Notebook: a nanobody against the blade edge of a WD40 repeat protein

One phenylalanine stood out in the patch under study. It was the only aromatic side chain there, set among small residues, with a greasy strand close by. The target was a WD40 repeat domain-containing protein from Nostocales, the binder a nanobody of 126 residues. No binding was measured here: the structures and the outcomes were all computed. Residues were numbered sequentially along each chain as shown.

Target: MEATASGDGSVKLWTLDGKLFRTLVGHSAAVWRVAFNQDGKMVASGSGDNTVKLWTLDGKLHKTLKGHTAAIWGVAFSPDGKILASGSVDATVKLWKLDGTEITTLRGHTAAIRQIAISPDGSFIASGGDDNTLILWNLQRILHLDALNYGCKLVQDYLKTNTAVEKGETRAESLRDRLLCNHSQN
Starting nanobody: EVQLVESGGGLVQAGDSLRLSCTASGRISRYSPIAWFRQAPGKEREFVSVIITQIGLTDYADSVRGRFSISADSAKNTVYLQMNSLKPEDTAVYYCAVNDGERGMVRLRSGSFDHWGQGTQVTVSS

Predicted starting complex, target first:
Amino acid sequence: MEATASGDGSVKLWTLDGKLFRTLVGHSAAVWRVAFNQDGKMVASGSGDNTVKLWTLDGKLHKTLKGHTAAIWGVAFSPDGKILASGSVDATVKLWKLDGTEITTLRGHTAAIRQIAISPDGSFIASGGDDNTLILWNLQRILHLDALNYGCKLVQDYLKTNTAVEKGETRAESLRDRLLCNHSQN
Amino acid sequence: EVQLVESGGGLVQAGDSLRLSCTASGRISRYSPIAWFRQAPGKEREFVSVIITQIGLTDYADSVRGRFSISADSAKNTVYLQMNSLKPEDTAVYYCAVNDGERGMVRLRSGSFDHWGQGTQVTVSS
């Protein structure tokens, strides 16, 4: 099964012998990129309507991923099929769960993102943009950092109410809490 | 030690195609970008195309987008640049280069690349 993006806002699915199998209709602007999930049972489409749509092969729209503020020129699935990455003209990469939840927004590009890919082992995202840069994002560290940032927010709220800890090192437990919030140094 | 050897350059006419090869020896990190640059007489070395082979990400300078394509054969440790619809302004020495840093931001300019081949001349006659 192969997929093609179309300027008319559709995605066309083709059998390997070149016969049209299905047309996925729903985008309100040109589709710039399509990608299959690892098992080939789901298709992602990135469009000039600023959305990513996730489709099953029977033509059903599974989710519309809204959040980008400009056209989406790149989409890629993680190899375990649980995460989608999108790269946009808005200069951001967004990570999504397949239920539509935005995990995070990756900022670093200063112009449109033309290309995005995820390594076969799932450890890195690569993005290339019109700012003449490539960025290699550590996906596993980003997902680990997101979980730690939630924990660090809880610890920081606690530390704000305990001024003795914020005025300096006090105890090993306090140092352990600070080490959790310094994960970026790893 | 990383060593890069370019081949496939030559004299061609406008509109022709040419395929350059860059063969690497030594250890390259699996996520290191490998790029083609070119330098015309009297000009600075300019970015042409880049690939991260293990990820499959590619990118191109605007002047060659749609005409050139970059690819890799990992079994041969070789990166290719397929150059179609060649123009006289494509005349240059073409260099293969690699960035050793596999993480973070890489500016697509010559100063960001650590190891270079000797270059191969491409001449497109008008």

The phenylalanine was the target's F124. Near it lay the target's A117, S119 and A126, and the strand N132 to L136. In the starting model, the binder's first loop put Y31 on F124, its second loop laid I55 and L57 over the small residues, and its third loop ran along the strand, with backbone hydrogen bonds from G104, V106 and L108. This design was the first template. A mutant replaced it only when predicted to bind better.

The first mutant carried two swaps in the second loop, I to L at position 55 and D to H at position 59. The old I55 packed against the target's A117, S119 and A126, while D59 made only slight contact with G128 and G129. Following these swaps, the target was predicted to be bound about as well as by the template, which stayed. L55 kept only S119, whereas H59 packed on R114 and G129 and hydrogen-bonded to the backbone of G129. New contacts at one position may have offset losses at the other.

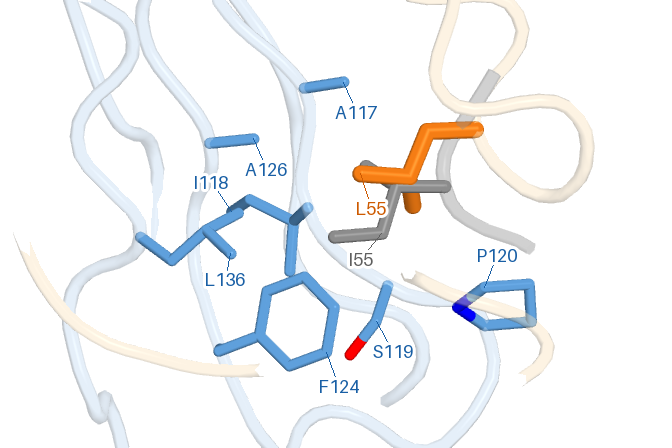
I55L in the binder, old side chain gray and new one orange, near the target's A117, S119, F124 and A126 in blue. In every panel, a dashed line is a polar contact in that particular model; some don't hold up in repeat predictions, and the text doesn't count them.

Y to F at position 31 was paired with V to L at position 106. Y31 packed on the target's S119, F124 and L136 and hydrogen-bonded to D121 and S123; V106 held L134 through its backbone. Provided both swaps were present, the binder's hold on the target was expected to loosen greatly, and the template stayed. F31 kept the packing but, lacking a hydroxyl, lost the hydrogen bonds. L106 kept its backbone bond, yet the binder's P33 came away from L134. The two swaps could not be judged apart.

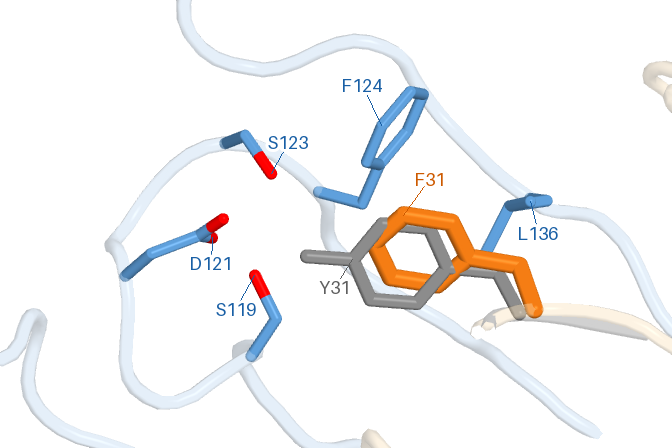
Y31F in the binder, beside the target's S119, D121, S123, F124 and L136.

Position 31 changed again, Y to R, along with Q to F at position 54. Y31 had the contacts just described, and Q54 only grazed the target's P120. The double mutant bound the target about equally, probably, so the template was kept. R31 still lay on F124 and L136 but gave up S119 and the hydrogen bonds, while F54 covered S119 and F124. The added aromatic surface may have made up for what was lost at position 31.

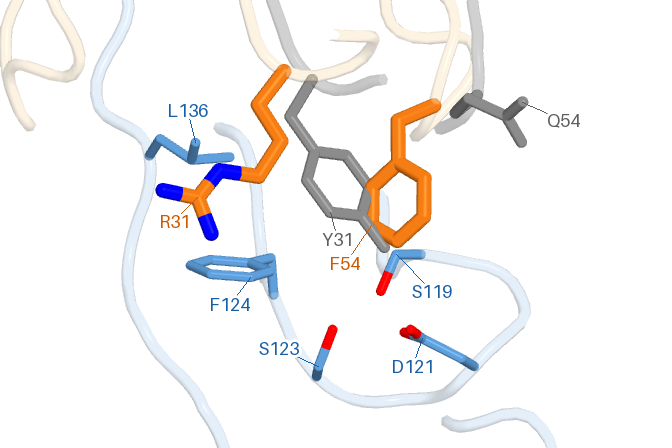
Y31R and Q54F in the binder, near the target's S119, F124 and L136.

Three swaps came together: R to E at position 30, L to A at position 57 and L to Q at position 108. R30 formed a salt bridge with the target's D121. L57 covered Q115, I116, A117, A126, S127 and L134, and L108 packed on N132, T133 and L134 with a backbone hydrogen bond to N132. On the matter of this trio, predicted binding suffered badly; the template stayed. The model found no dependable placement, so there were no new contacts to read. Two greasy side chains had been shortened or made polar and one charge reversed, any of which could plausibly have hurt.

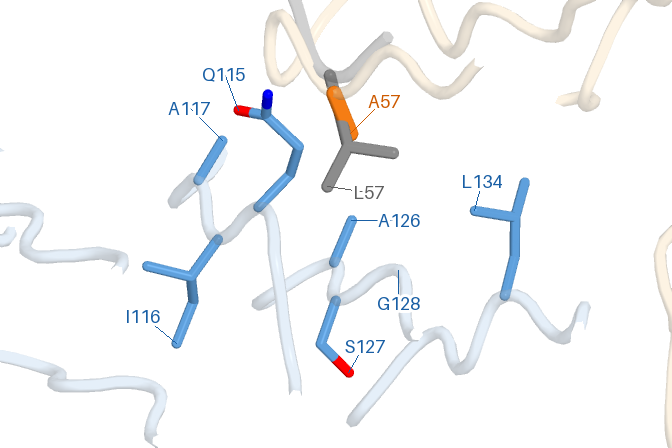
L57A in the binder, laid onto the earlier design's pose, near the target's Q115, I116, A117, A126 and L134.

R to E at position 103 was joined by L to A at position 108. R103 had only brushed the target's L136; L108 had the strand contacts given above. Against the template, the pair was predicted to leave a far poorer binder, and it was not carried forward. E103 gained a salt bridge with the target's R141, but A108 kept only L134, and the whole pose shifted. P33 lost L134, and L57 lost I116 and S127. The small alanine probably covered too little of the strand, though the share of each swap stayed unknown.

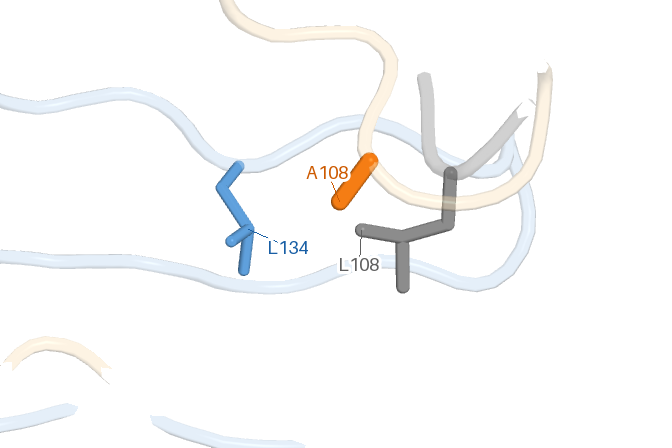
L108A in the binder, with the old binder laid onto the new pose, near the target's L134.

L to F at position 57 came with G to A at position 104. L57 lay over the small-residue patch, and G104 held the target's L136 by a backbone hydrogen bond. With both swaps in place, the target was predicted to be engaged better than by the template, and this mutant became the new template. F57 kept most of the old patch and added G128, while A104 kept its backbone bond. Nearby, the binder's D59 reached Q115 and D62 formed a salt bridge with R114, though L108 lost L134. The broad aromatic ring may have suited the patch, but alanine 104 could have contributed too.

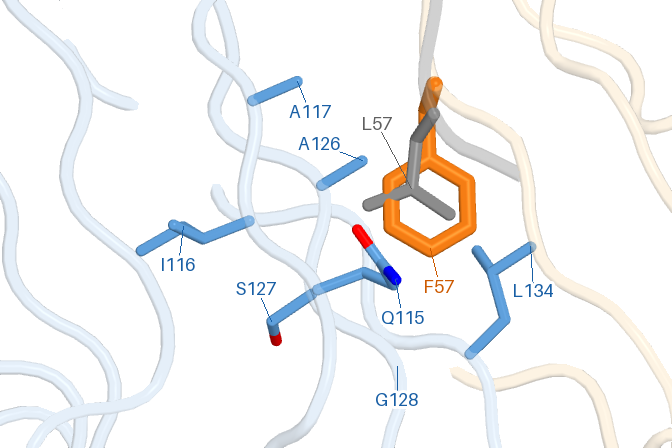
L57F in the binder, over the target's Q115, A117, A126, S127, G128 and L134.

Three swaps followed on that template: I to V at position 55, D to T at position 100 and E to G at position 102. I55 now packed on the target's A117, I118, S119 and A126; D100 and E102 had no steady contact. Following these swaps, the target was predicted to be bound better than by the template, and all three were carried forward. V55 touched the same four residues, and positions 100 and 102 still touched nothing steadily. L108 regained T133. The contacts gave little explanation, and no swap could be singled out.

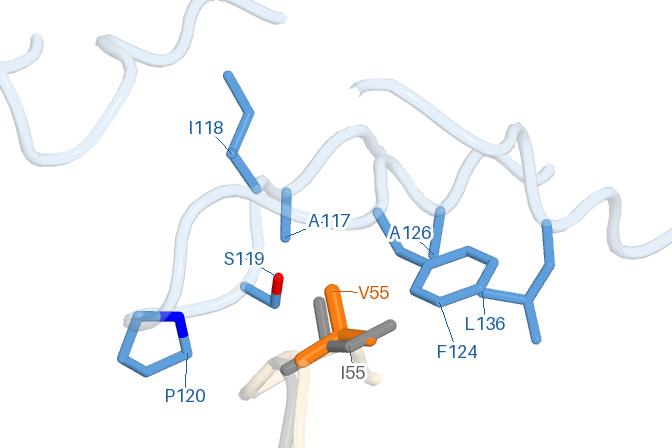
I55V in the binder, near the target's A117, I118, S119 and A126.

A single swap, Y to L at position 31, was made next. In the current template Y31 packed on the target's F124 and L136 and hydrogen-bonded to S123. Provided the swap was present, the binder's hold on the target was expected to tighten, and L31 joined the template. It gave up the hydrogen bond and kept both greasy contacts. As nothing else had changed, the gain could be assigned to this position: a purely nonpolar side chain seemed to suit F124 and L136.

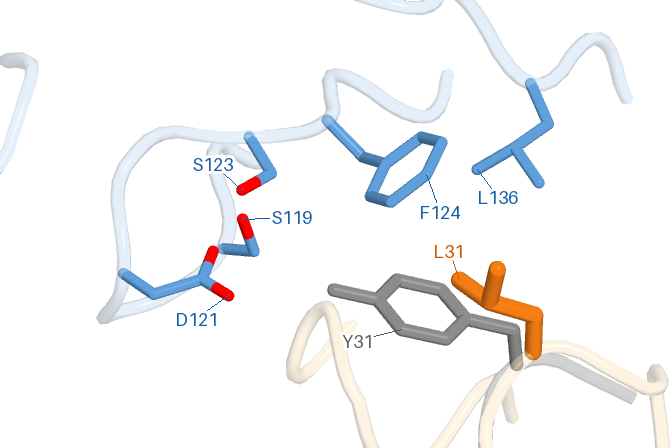
Y31L in the binder, beside the target's S123, F124 and L136.

R to G at position 30 was paired with N to D at position 99. Neither old residue had a steady contact with the target in this template; the early salt bridge from R30 was no longer there. The double mutant bound the target about equally, probably, and the template stayed. G30 and D99 made no steady contact either, which fitted the flat result.

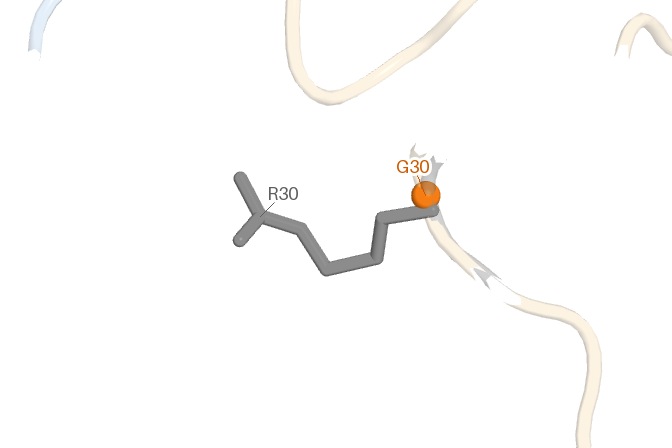
R30G in the binder, with no target residue close enough to be drawn.

Q to R at position 54 was tested alone. Q54 lightly touched the target's S119, P120, D121 and F124. On the matter of this swap, binding was predicted to be essentially unaffected, and Q54 was kept. R54 formed a salt bridge with D121 and packed on F124. The opposite charges did meet, but at this rim the gain was perhaps offset by some cost the contacts did not show.

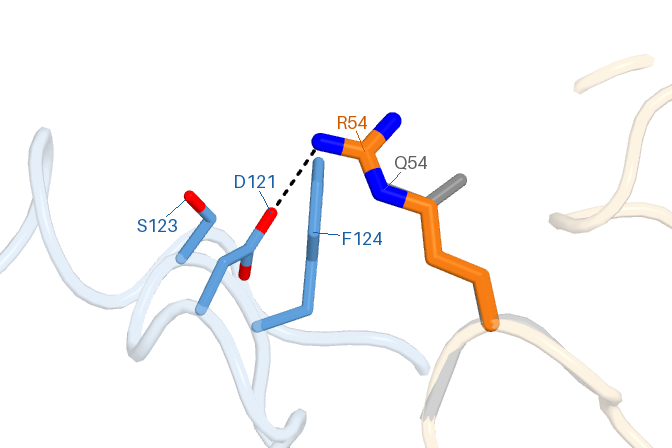
Q54R in the binder, near the target's D121, S123 and F124.

F to G at position 57, R to G at position 103 and A to Y at position 104 were combined. F57 covered the target's Q115, I116, A117, A126, S127 and L134; R103 sat near the like charge of K167; A104 held L136 through its backbone. Against the template, the trio was predicted to leave a far poorer binder, and it was dropped. No trustworthy pose emerged. Glycine has no side chain to cover the patch, a likely part of the loss, though the bulky Y104 may also have mattered.

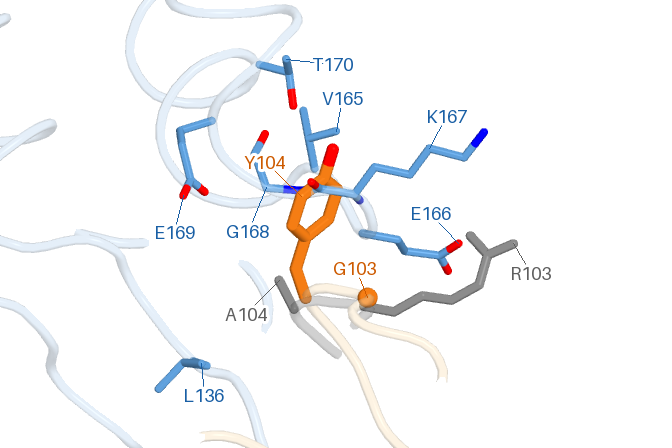
A104Y and R103G in the binder, laid onto the earlier design's pose, near the target's L136, E166 and K167.

F to W at position 57 was tried with R to T at position 103 and L to P at position 108. F57 and R103 had the surroundings just described, and L108 packed on the target's N132 and T133 with a backbone hydrogen bond to N132. With these swaps in place, the target was predicted to be engaged far worse than by the template, which stayed. The model gave no reliable placement. Proline's rigid backbone may have been a poor match for a position that bonds through its backbone, but the larger W57 could not be cleared.

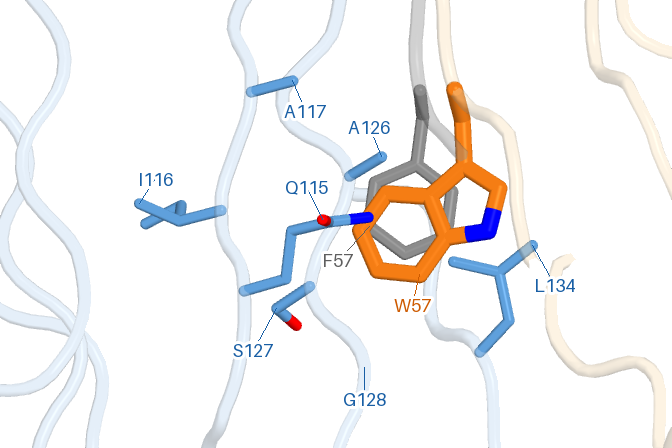
F57W in the binder, near the target's Q115, I116, A117, A126 and L134.

L to M at position 31 was coupled with V to Y at position 55. L31 lay on the target's F124 and L136, and V55 on A117, I118, S119 and A126. Following both swaps, the target was predicted to be bound far worse than by the template, so neither was kept. M31 held only F124. Y55 reached S119, F124, I125, A126 and L136 but left A117 and I118, and F57 lost I116. The large tyrosine probably disturbed its neighbors.

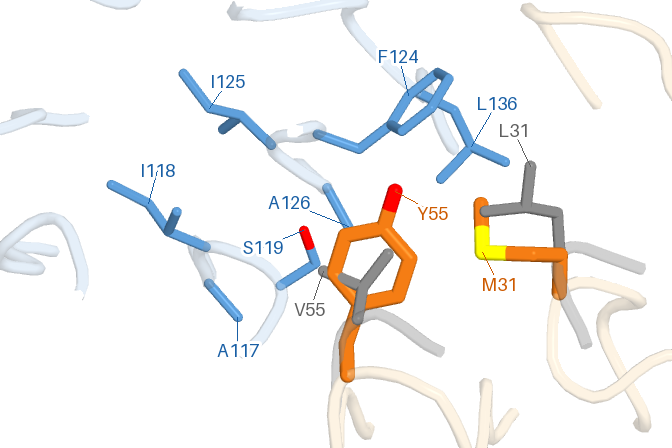
V55Y and L31M in the binder, near the target's A117, I118, F124, A126 and L136.

F to E at position 57, R to Y at position 107 and L to T at position 108 formed another trio. F57 and L108 had the contacts already given, and R107 just grazed the target's N132 and T133. Provided all three were present, the binder's hold was expected to loosen greatly, and the template stayed. Again no pose could be relied on. A negative charge over a largely nonpolar patch was a likely contributor, alongside the shorter, more polar T108.

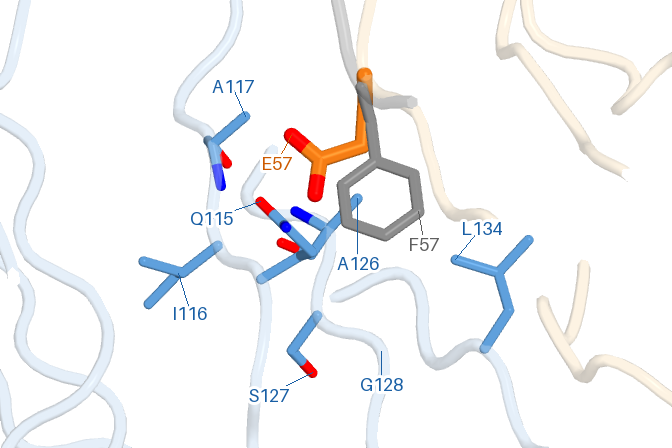
F57E in the binder, laid onto the earlier design's pose, near the target's Q115, I116, A117, A126 and L134.

L to Y at position 31, F to L at position 57 and A to G at position 104 restored three starting residues at once. L31 packed on the target's F124 and L136, F57 covered the patch, and A104 held L136 by its backbone. The triple mutant bound the target far worse, probably, and was not carried forward. Y31 regained its hydrogen bond to S123, G104 kept its backbone bond, and V50 gained L134, while L57 lost A117. Leucine's smaller side chain may have covered the patch less well.

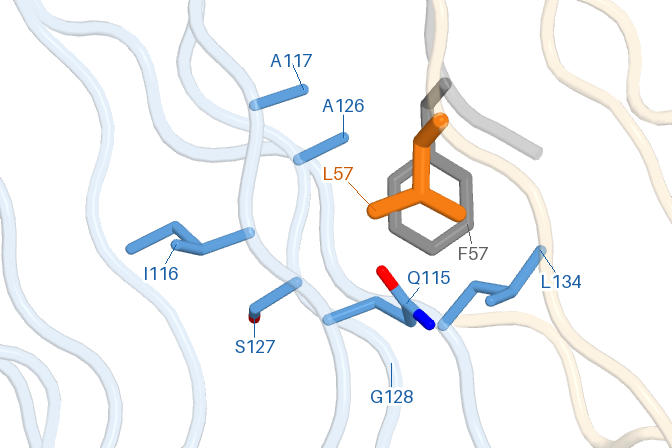
F57L in the binder, over the target's Q115, I116, A117, A126 and L134.

A to G at position 104 also appeared with L to I at position 108. A104 bonded to the backbone of the target's L136, and L108 to that of N132 while packing on N132 and T133. On the matter of this pair, predicted binding suffered, plainly but less drastically, and the template stayed. Both backbone bonds survived, and I108 even added L134. The contacts did not explain the loss.

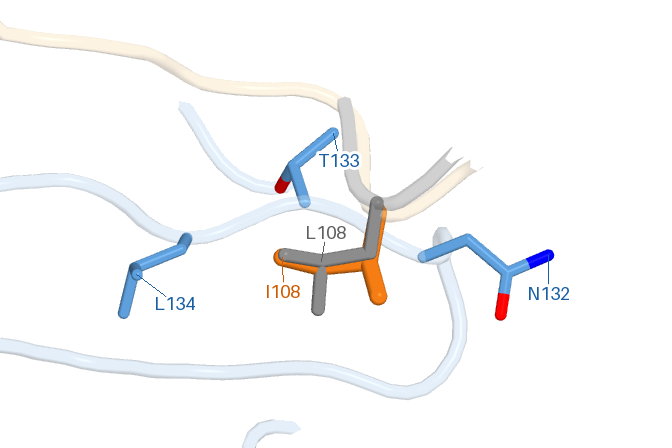
L108I in the binder, near the target's N132, T133 and L134.

The overall best was therefore the template reached with L31, predicted to bind far better than the starting nanobody. It carried Y31L, I55V, L57F, D100T, E102G and G104A.

Best design: EVQLVESGGGLVQAGDSLRLSCTASGRISRLSPIAWFRQAPGKEREFVSVIITQVGFTDYADSVRGRFSISADSAKNTVYLQMNSLKPEDTAVYYCAVNTGGRAMVRLRSGSFDHWGQGTQVTVSS

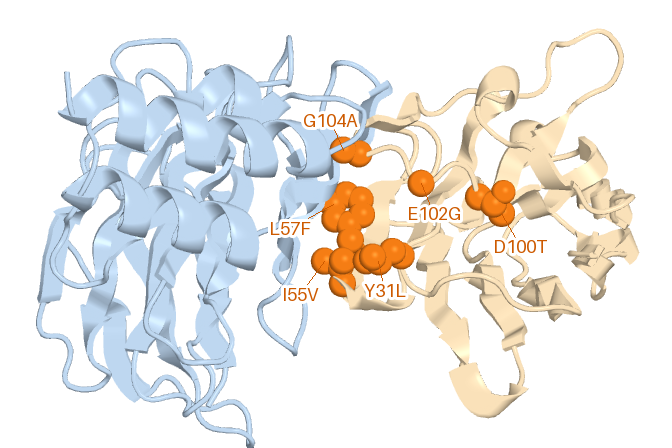
The whole complex, target pale blue and binder pale orange, with the side chains that differ from the start as orange spheres.

Taken together, the predictions favored a binder that lays nonpolar side chains on this target and runs its third loop along the strand N132 to L136. At position 31, leucine on F124 and L136 was the clearest lesson, since that swap was tested alone. At position 57, phenylalanine over Q115 to A117, A126, S127 and L134 was favored; alanine, glycine, glutamate and tryptophan all appeared in far weaker mutants, though always in company. Position 55 seemed to want a compact nonpolar residue such as valine, and tyrosine there was a risk.

In the third loop, the backbone bonds of A104, V106 and L108 recurred, but keeping them was not enough. Leucine at 108 was the safest choice, as every replacement came with a predicted loss, never in isolation. Alanine at 104 was favored over glycine with similar doubt. Extra charge at the rim bought little: a salt bridge from position 54 to D121 brought no predicted gain. What to avoid, on this evidence, was a charged, missing or oversized side chain over the small-residue patch, and changes to L108 made for the sake of new contacts elsewhere.